The starting design is a 68-residue minibinder against the DNA repair protein Rad52 from Thermaceae, or possibly one domain of it.

Starting binder: SYDYRFVAEKPGVTKEDIDQFLKDNPTVKVISDGDGDIIVAQDKKTKDIYVYSRQSDGYYMSQTFKVV

Target: MDRISILTQPLTTDEIEWKIISAKNGQTTLAPYIDARAVMSRLDKAFGPFGWQVRYTPAQVGSEHGVIASITIKNPETGEWVEKQDGSGASDMEPFKGGISGALKRAATTWGIGRELYSYPRVVVEGEHRFIPFKVLERLKGLPKAVAEGKPLPEVIRLNTEGESVRKGG

Co-folded model of the target and the binder:
């Protein structure tokens, strides 16, 4: 299996963490994120013990503070190191805590890791929740396979707390 | 929020080195450990940040950021 194919393999359910990104106006919106361990595991499998490095730098754009993550990979054919980077904004409380994770994941997508997440539908759950209902998470376990198979998916999946699809408005 | 400047990096850091550093510097607390792949620690007194990121060779890169 070529090295790039290892990085770009479809995500599994275990590699995805679903998070609440808003809970307002009677609904909760979820977004999928790659697990940072999955990023590292894919790099390890593709490039082995001497083939990659990661570094972080603080960044500021205007009054916003953040972190830039660089993932540097050794081209196995030429021996040259190639650097790709991306950044993330800081969290309200600890700029490096949230920024490190976000920056790593964004930098990983520049290498093709988890890029399919941009094609995922938005997921909206009825009600305002602090925690994702278990039945909703159970329903979402099938989504990575559907995306990997190229199945047509709506722009928005709407669910009740039992993980059942609901129509707009009701 | 704080402004930070990058002040140091050191490759080849082991988990034992990190543990010893935390023991020697009790004001430094882990604030995120990413199951050992990315360890972020903060000195609660100075607010300085220490990032230990596992590299492909199995060792950590230690990066230090000081508050400006």
């Amino acid at each position: 299996m070529d090295r790039i194919s290892i990085l770009t393999q479809p995500l599994t359910t275990d590699e995805i963490e679903w998070k609440i990104i808003s809970a307002k106006n009677g609904q909760t919106t979820l977004a999928p994120y790659i697990d940072a361990r999955a990023v590292m595991s894919r790099l390890d499998k593709a490039f082995g013990p001497f083939g990659w490095q990661v570094r972080y730098t603080p960044a500021q754009v205007g009054s916003e503070h953040g972190v830039i993550a660089s993932i540097t990979i050794k081209n196995p054919e030429t021996g040259e190191w190639v650097e790709k980077q991306d950044g993330s904004g800081a969290s309200d409380m600890e700029p490096f805590k949230g920024g490190i994770s976000g920056a790593l994941k964004r930098a990983a997508t520049t290498w093709g890791i988890g890029r399919e997440l941009y094609s995922y539908p938005r997921v909206v759950v009825e009600g305002e929740h602090r925690f994702i209902p278990f039945k909703v998470l159970e329903r979402l376990k099938g989504l990575p396979k559907a995306v990997a198979e190229g199945k047509p998916l709506p722009e928005v999946i709407r669910l009740n707390t039992e993980g059942e699809s609901v129509r707009k408005g009701g | 929020s704080y402004d930070y400047r990058f002040v140091a990096e050191k490759p080849g850091v082991t988990k034992e080195d990190i543990d010893q550093f935390l023991k020697d510097n009790p004001t430094v607390k882990v604030i995120s450990d990413g199951d050992g792949d990315i360890i972020v620690a903060q000195d609660k007194k100075t607010k300085d940040i220490y990032v230990y990121s596992r590299q492909s060779d199995g060792y950590y890169m230690s990066q230090t950021f000081k508050v400006v």

The binder presents five strands to the target. Its I38, V40, I49, V51 and F65 cover a largely hydrophobic surface formed by target M40, Y56, P58, F96 and I100. Binder residues 55 to 57 hydrogen bond to the target backbone, while E9, D35 and R54 form salt bridges with target R55, R37 and D44, respectively. All structures here, and every gain, loss or lack of change, are computed rather than measured. Mutations are always in the binder.

## Mutant 1: G34E

G34, on the second strand, only grazes target R37. G34E is expected to enhance affinity and becomes the best design so far. Binder Y4 gains a contact with target P95, but the new glutamate lies near the like-charged target D35, so the contacts do not readily explain the gain.

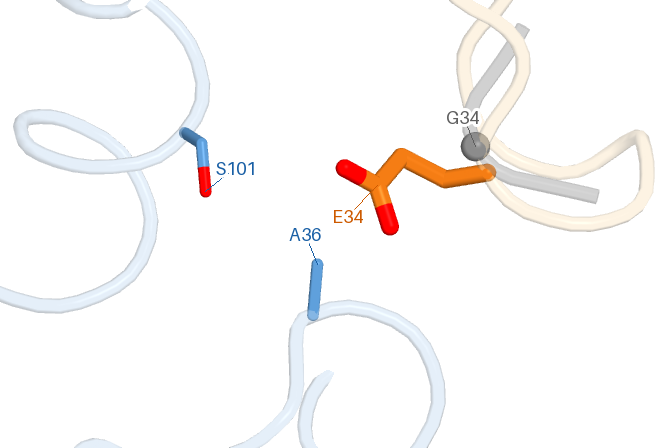
G34E with target A36 and S101, showing the old residue in gray, the new in orange and the target in blue. The close-ups each come from a single predicted structure, whose polar contacts are dashed; the discussion ignores those that don't recur across predictions.

## Mutant 2: E9R+D37H

E9 forms a salt bridge with target R55, and D37 rests against target M40. E9R+D37H is predicted to diminish binding severely. The model cannot place this mutant reliably. Repulsion between the new arginine and target R55 is plausible, though the histidine may also contribute.

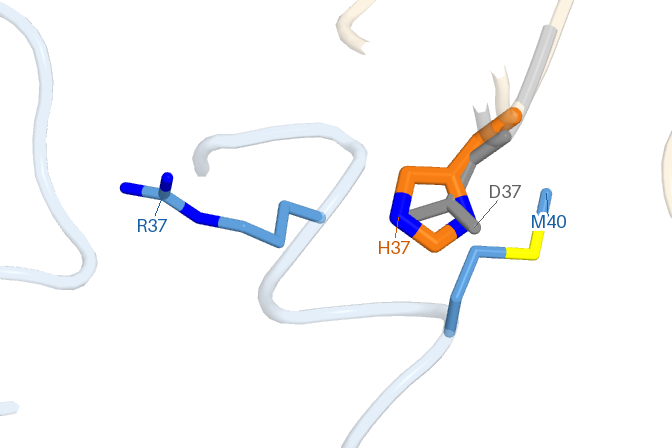
D37H with target R37 and M40.

## Mutant 3: R5E+F6L

On the first strand, R5 brushes target P58 and F6 packs against it. R5E+F6L is predicted to be beneficial, and both mutations are carried forward. E5 has no stable partner, and L6 only skims target residues 55 to 58. Binder F65 gains target T57, while Y4 loses target P95. These small shifts offer no clear explanation.

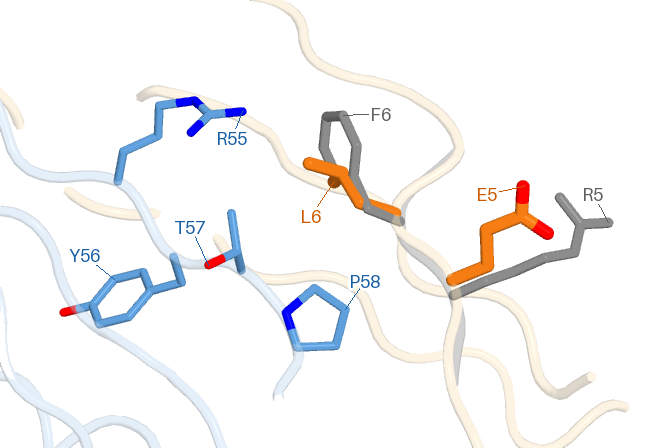
R5E+F6L beside target R55, Y56, T57 and P58.

## Mutant 4: S56W

The loop residue S56 nestles against target P49 and W52 and hydrogen bonds to the latter's backbone. S56W makes a far poorer predicted binder. The tryptophan touches only target P49, and binder Q55 loses its hydrogen bond to target V54. The bulky ring probably keeps the loop from approaching the target backbone.

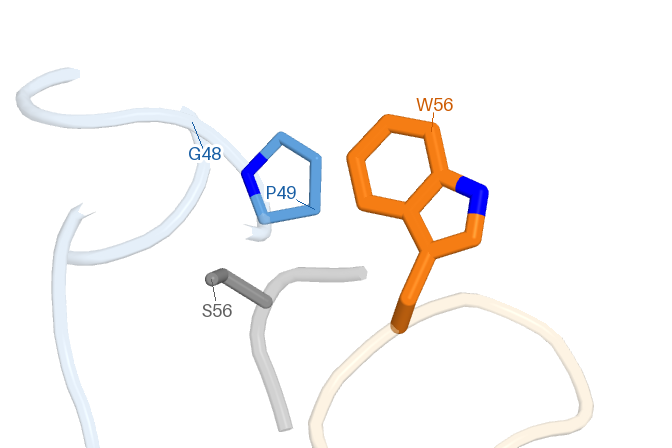
S56W near target G48 and P49, with the old binder laid onto the new pose.

## Mutant 5: D37Q+V51L

D37 contacts target M40, and V51 contacts target Y56 and I100. D37Q+V51L is predicted to boost binding, giving a new best design so far. Q37 reaches target A36, R37 and M40, while L51 keeps the valine's partners. Binder E34 gains a hydrogen bond to target S101 and I38 meets target L104, although S32 and S56 each lose a contact. Slightly longer side chains may fill the interface better, but neither mutation can be credited alone.

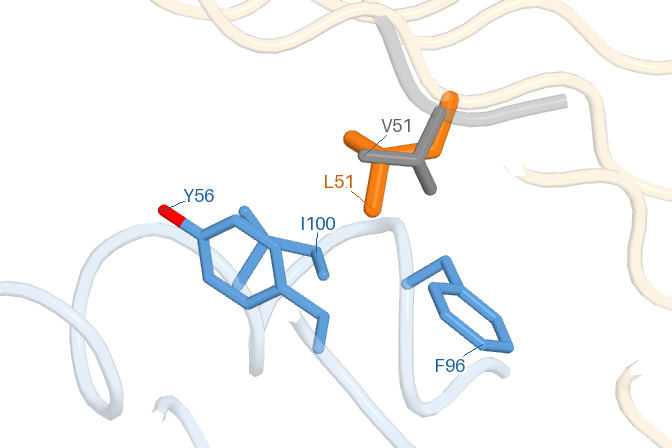
V51L among target Y56, F96 and I100.

## Mutant 6: S53Y+Q63I

S53 lightly touches target V54 and Y56, while Q63 packs against that tyrosine and hydrogen bonds to its backbone. By the model, S53Y+Q63I is much less likely to bind. No dependable pose emerges. An isoleucine side chain cannot make the hydrogen bond, and the added tyrosine may be too large for its space.

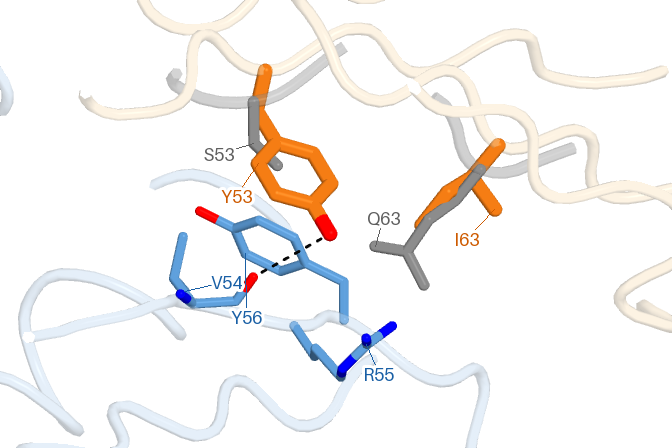
S53Y+Q63I with target V54, R55 and Y56.

## Mutant 7: L6P+F65I

L6 skims target residues 55 to 58, and F65 lies against target Y56, P58 and F96. L6P+F65I is expected to reduce affinity. P6 packs against target P58, but I65 no longer reaches target Y56, and binder D3 loses its hydrogen bond to target H65. The missing ring, a strand distorted by proline, or both could be responsible.

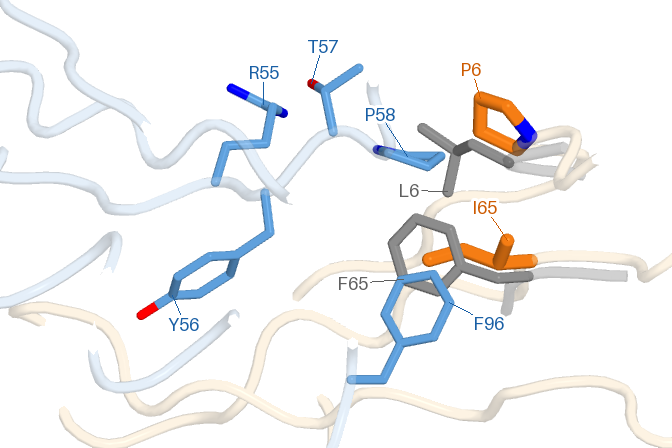
L6P+F65I with target residues 55 to 58 and F96.

## Mutant 8: Y4K+Q42N

Y4 leans on target P95 and F96, whereas Q42 scarcely meets target E94. Y4K+Q42N is predicted to be deleterious. K4 retains only target F96, and N42 has no lasting contact. A flexible lysine probably covers this patch less well than a flat ring, though its effect is not isolated.

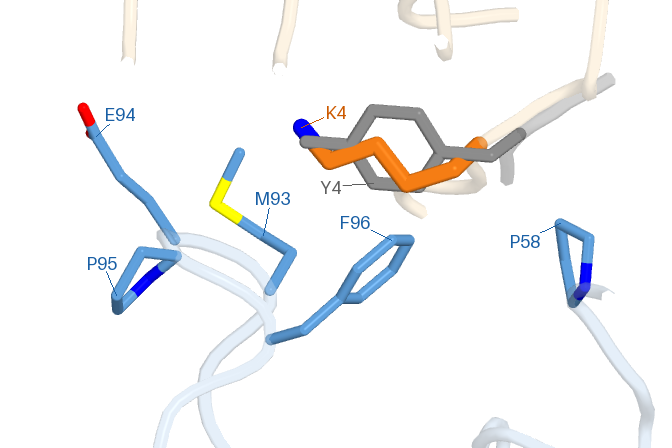
Y4K near target P58, M93, E94, P95 and F96.

## Mutant 9: D3R

D3, near the binder's N terminus, hydrogen bonds to target H65. D3R is predicted to be neutral and is not kept. The arginine only grazes the histidine, suggesting that the hydrogen bond contributes little.

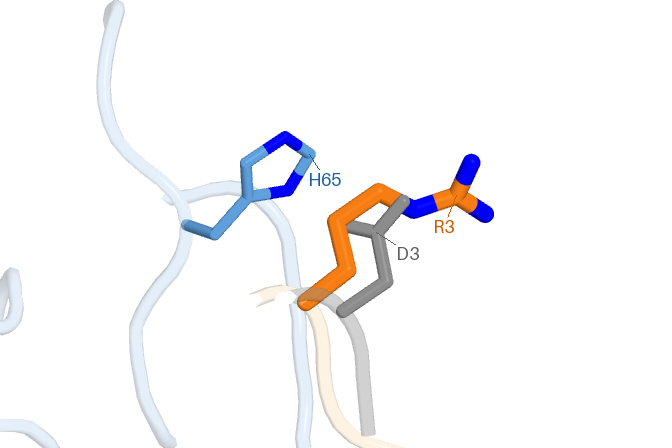
D3R beside target H65.

## Mutant 10: Q55I

Q55 packs against target V54 and hydrogen bonds to its backbone. Q55I is expected to reduce affinity sharply. The model finds no convincing placement. Because this is a single mutation, the loss belongs to position 55, and it likely reflects removal of the hydrogen-bonding amide.

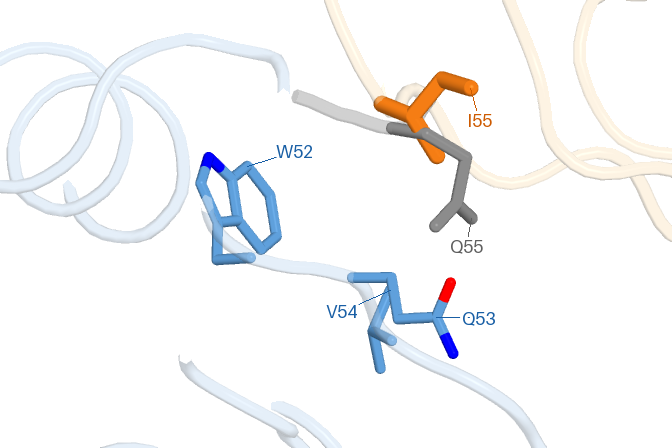
Q55I with target W52, Q53 and V54.

## Mutant 11: Q63Y

Q63 meets target Y56 through both packing and a hydrogen bond to the backbone. With Q63Y, the design is a much poorer predicted binder. Its pose is uncertain. Tyrosine can hydrogen bond, but its rigid ring probably cannot put the hydroxyl where the amide was. A need for that amide would also fit mutant 6.

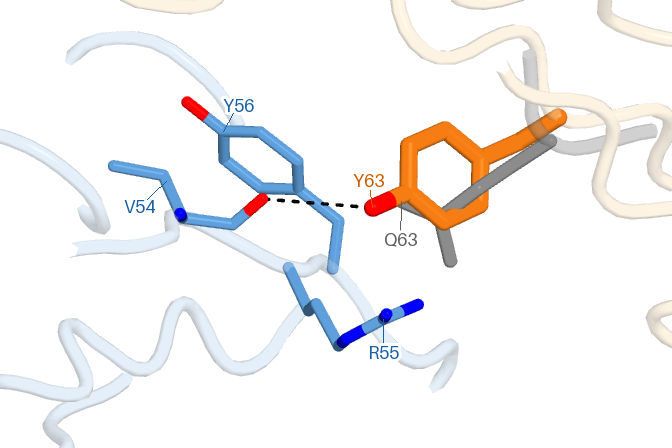
Q63Y alongside target V54, R55 and Y56.

## Mutant 12: S1Y+Y4R

S1 brushes target H65 and M93, and Y4 covers target P95 and F96. S1Y+Y4R is predicted to diminish binding. Y1 hydrogen bonds to target H65 and contacts target P95, while R4 forms a salt bridge with target E94. However, the ring at position 4 is gone, and binder Q63 and F65 stop packing against target Y56. The new contacts apparently do not repay these losses.

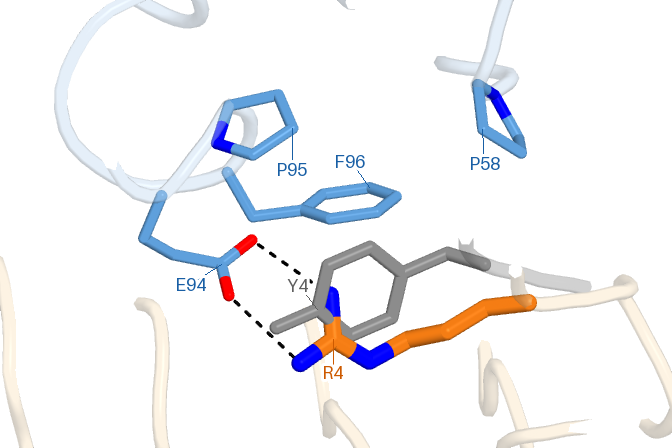
Y4R with target P58, E94, P95 and F96.

## Mutant 13: D35E

Binder D35 pairs with target R37. D35E is expected to leave affinity about the same and is not carried forward. The glutamate preserves the salt bridge, although it approaches the target's own D35. Charge seems to matter more than length in this loop.

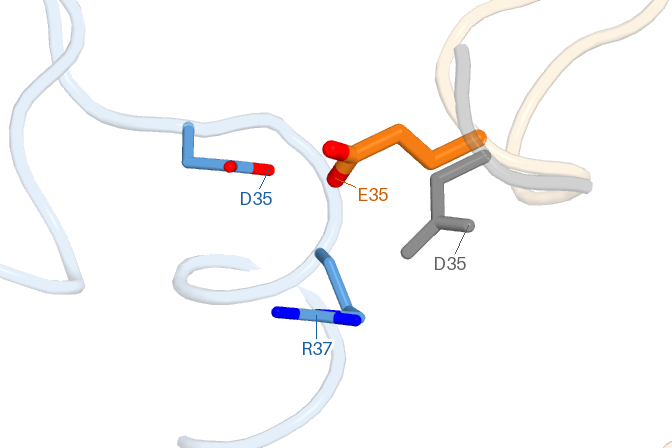
Binder D35E with target D35 and R37.

## Mutant 14: I49F+L51W

I49 touches target F96, and L51 touches target Y56 and I100. I49F+L51W is predicted to be strongly deleterious. Both rings keep those partners, with F49 adding target P95 and W51 adding target V67. More contact need not mean a better fit, and these side chains may overfill the interface.

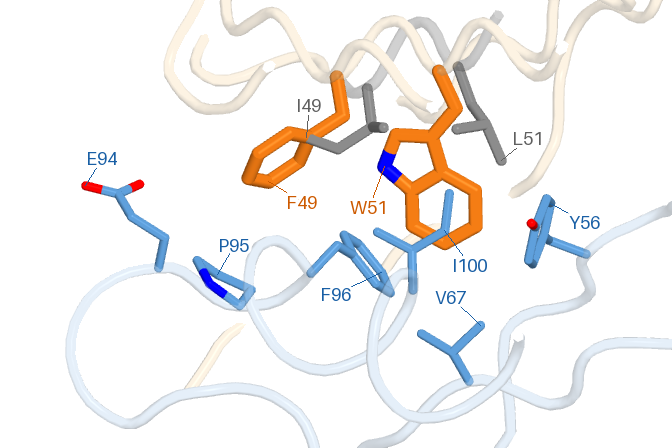
I49F+L51W among target Y56, V67, E94, P95, F96 and I100.

## Mutant 15: S1V+L51Y

S1 has only glancing contact with target H65 and M93, while L51 sits against target Y56 and I100. The model makes S1V+L51Y far less likely to bind. V1 has no stable partner, and Y51 keeps the leucine's neighbors. As in mutant 14, binder D35 ends up near target D35, hinting that a ring at position 51 shifts the binder unfavorably, though neither mutant isolates it.

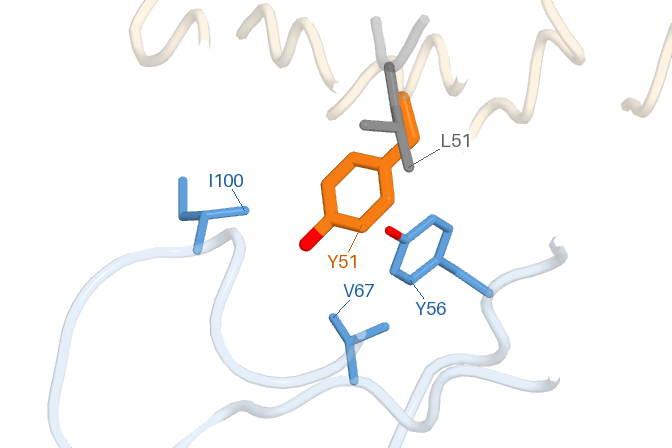
L51Y with target Y56, V67 and I100.

## Mutant 16: V40L+Q55L

V40 now just reaches target F96 and I100, and Q55 hydrogen bonds to the backbone of target V54. V40L+Q55L is predicted to diminish binding greatly. There is no trustworthy pose to inspect. Given Q55I, losing the amide could suffice, but crowding by L40 remains possible.

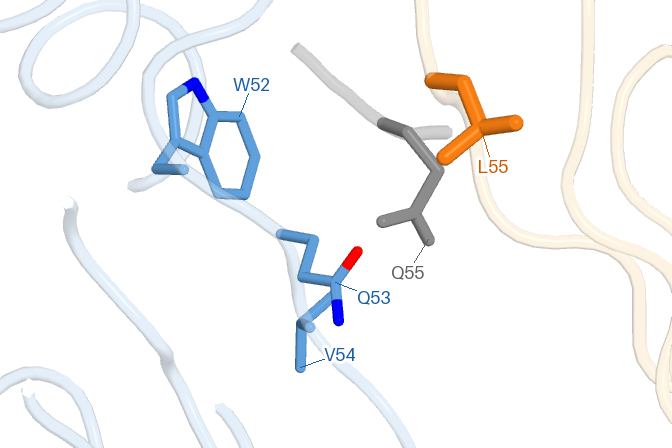
Q55L beside target W52, Q53 and V54.

## Mutant 17: R54V+S56D

R54 forms a salt bridge with target D44, and S56 hydrogen bonds to the backbone of target P49 and W52. A large reduction in affinity is expected for R54V+S56D. The model cannot settle on a pose. Valine cannot form the salt bridge, and aspartate lacks serine's hydrogen-bond-donating hydroxyl, so either could be at fault.

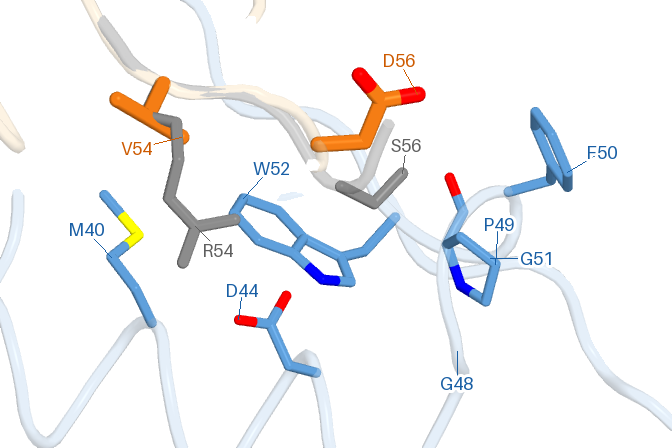
R54V+S56D laid onto the earlier design's pose, near target D44, P49 and W52.

## Mutant 18: S53D+D57I

S53 grazes target V54 and Y56. D57 rests on target F50 and shares a backbone hydrogen bond with target P49. S53D+D57I is a far poorer predicted binder. Its placement is unreliable, but burying a charge at position 53 or reshaping the loop with isoleucine could account for the loss.

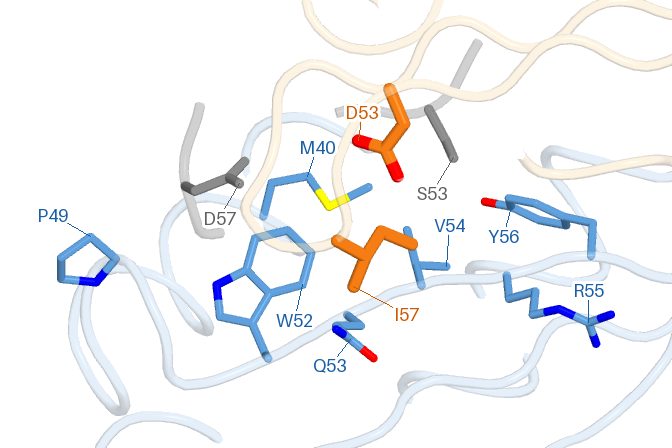
S53D+D57I laid onto the earlier design's pose, near target P49, V54 and Y56.

## The overall best design

Mutant 5, which carries R5E+F6L+G34E+D37Q+V51L, is the best overall. It is a far better predicted binder than the start, and its interface is modelled with confidence.

Final binder: SYDYELVAEKPGVTKEDIDQFLKDNPTVKVISDEDGQIIVAQDKKTKDIYLYSRQSDGYYMSQTFKVV

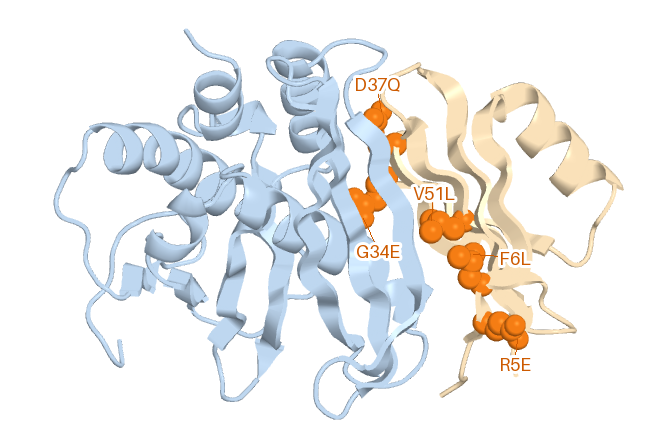
The final complex, with the target pale blue, the binder pale orange and side chains that differ from the start as orange spheres.

The predictions favor medium-sized aliphatic side chains at binder positions 38, 49 and 51, facing target Y56, F96, I100 and L104, flanked by aromatic rings at binder positions 4 and 65. They also favor polar side chains that reach the target backbone: glutamine at 55 and 63, and a small serine at 56. These three have the clearest support, since a single mutation at each causes a large predicted loss.

The favored design has E34 and Q37 beside target A36, and keeps E9, an acid at 35 and R54 opposite target R55, R37 and D44. Binder position 3 appears tolerant. The predictions argue against hydrophobic or bulky replacements at 55, 56 and 63. Less certainly, because the mutations come in pairs, they also disfavor rings at 51, basic residues at 4 and breaking the salt bridges at 9 and 54.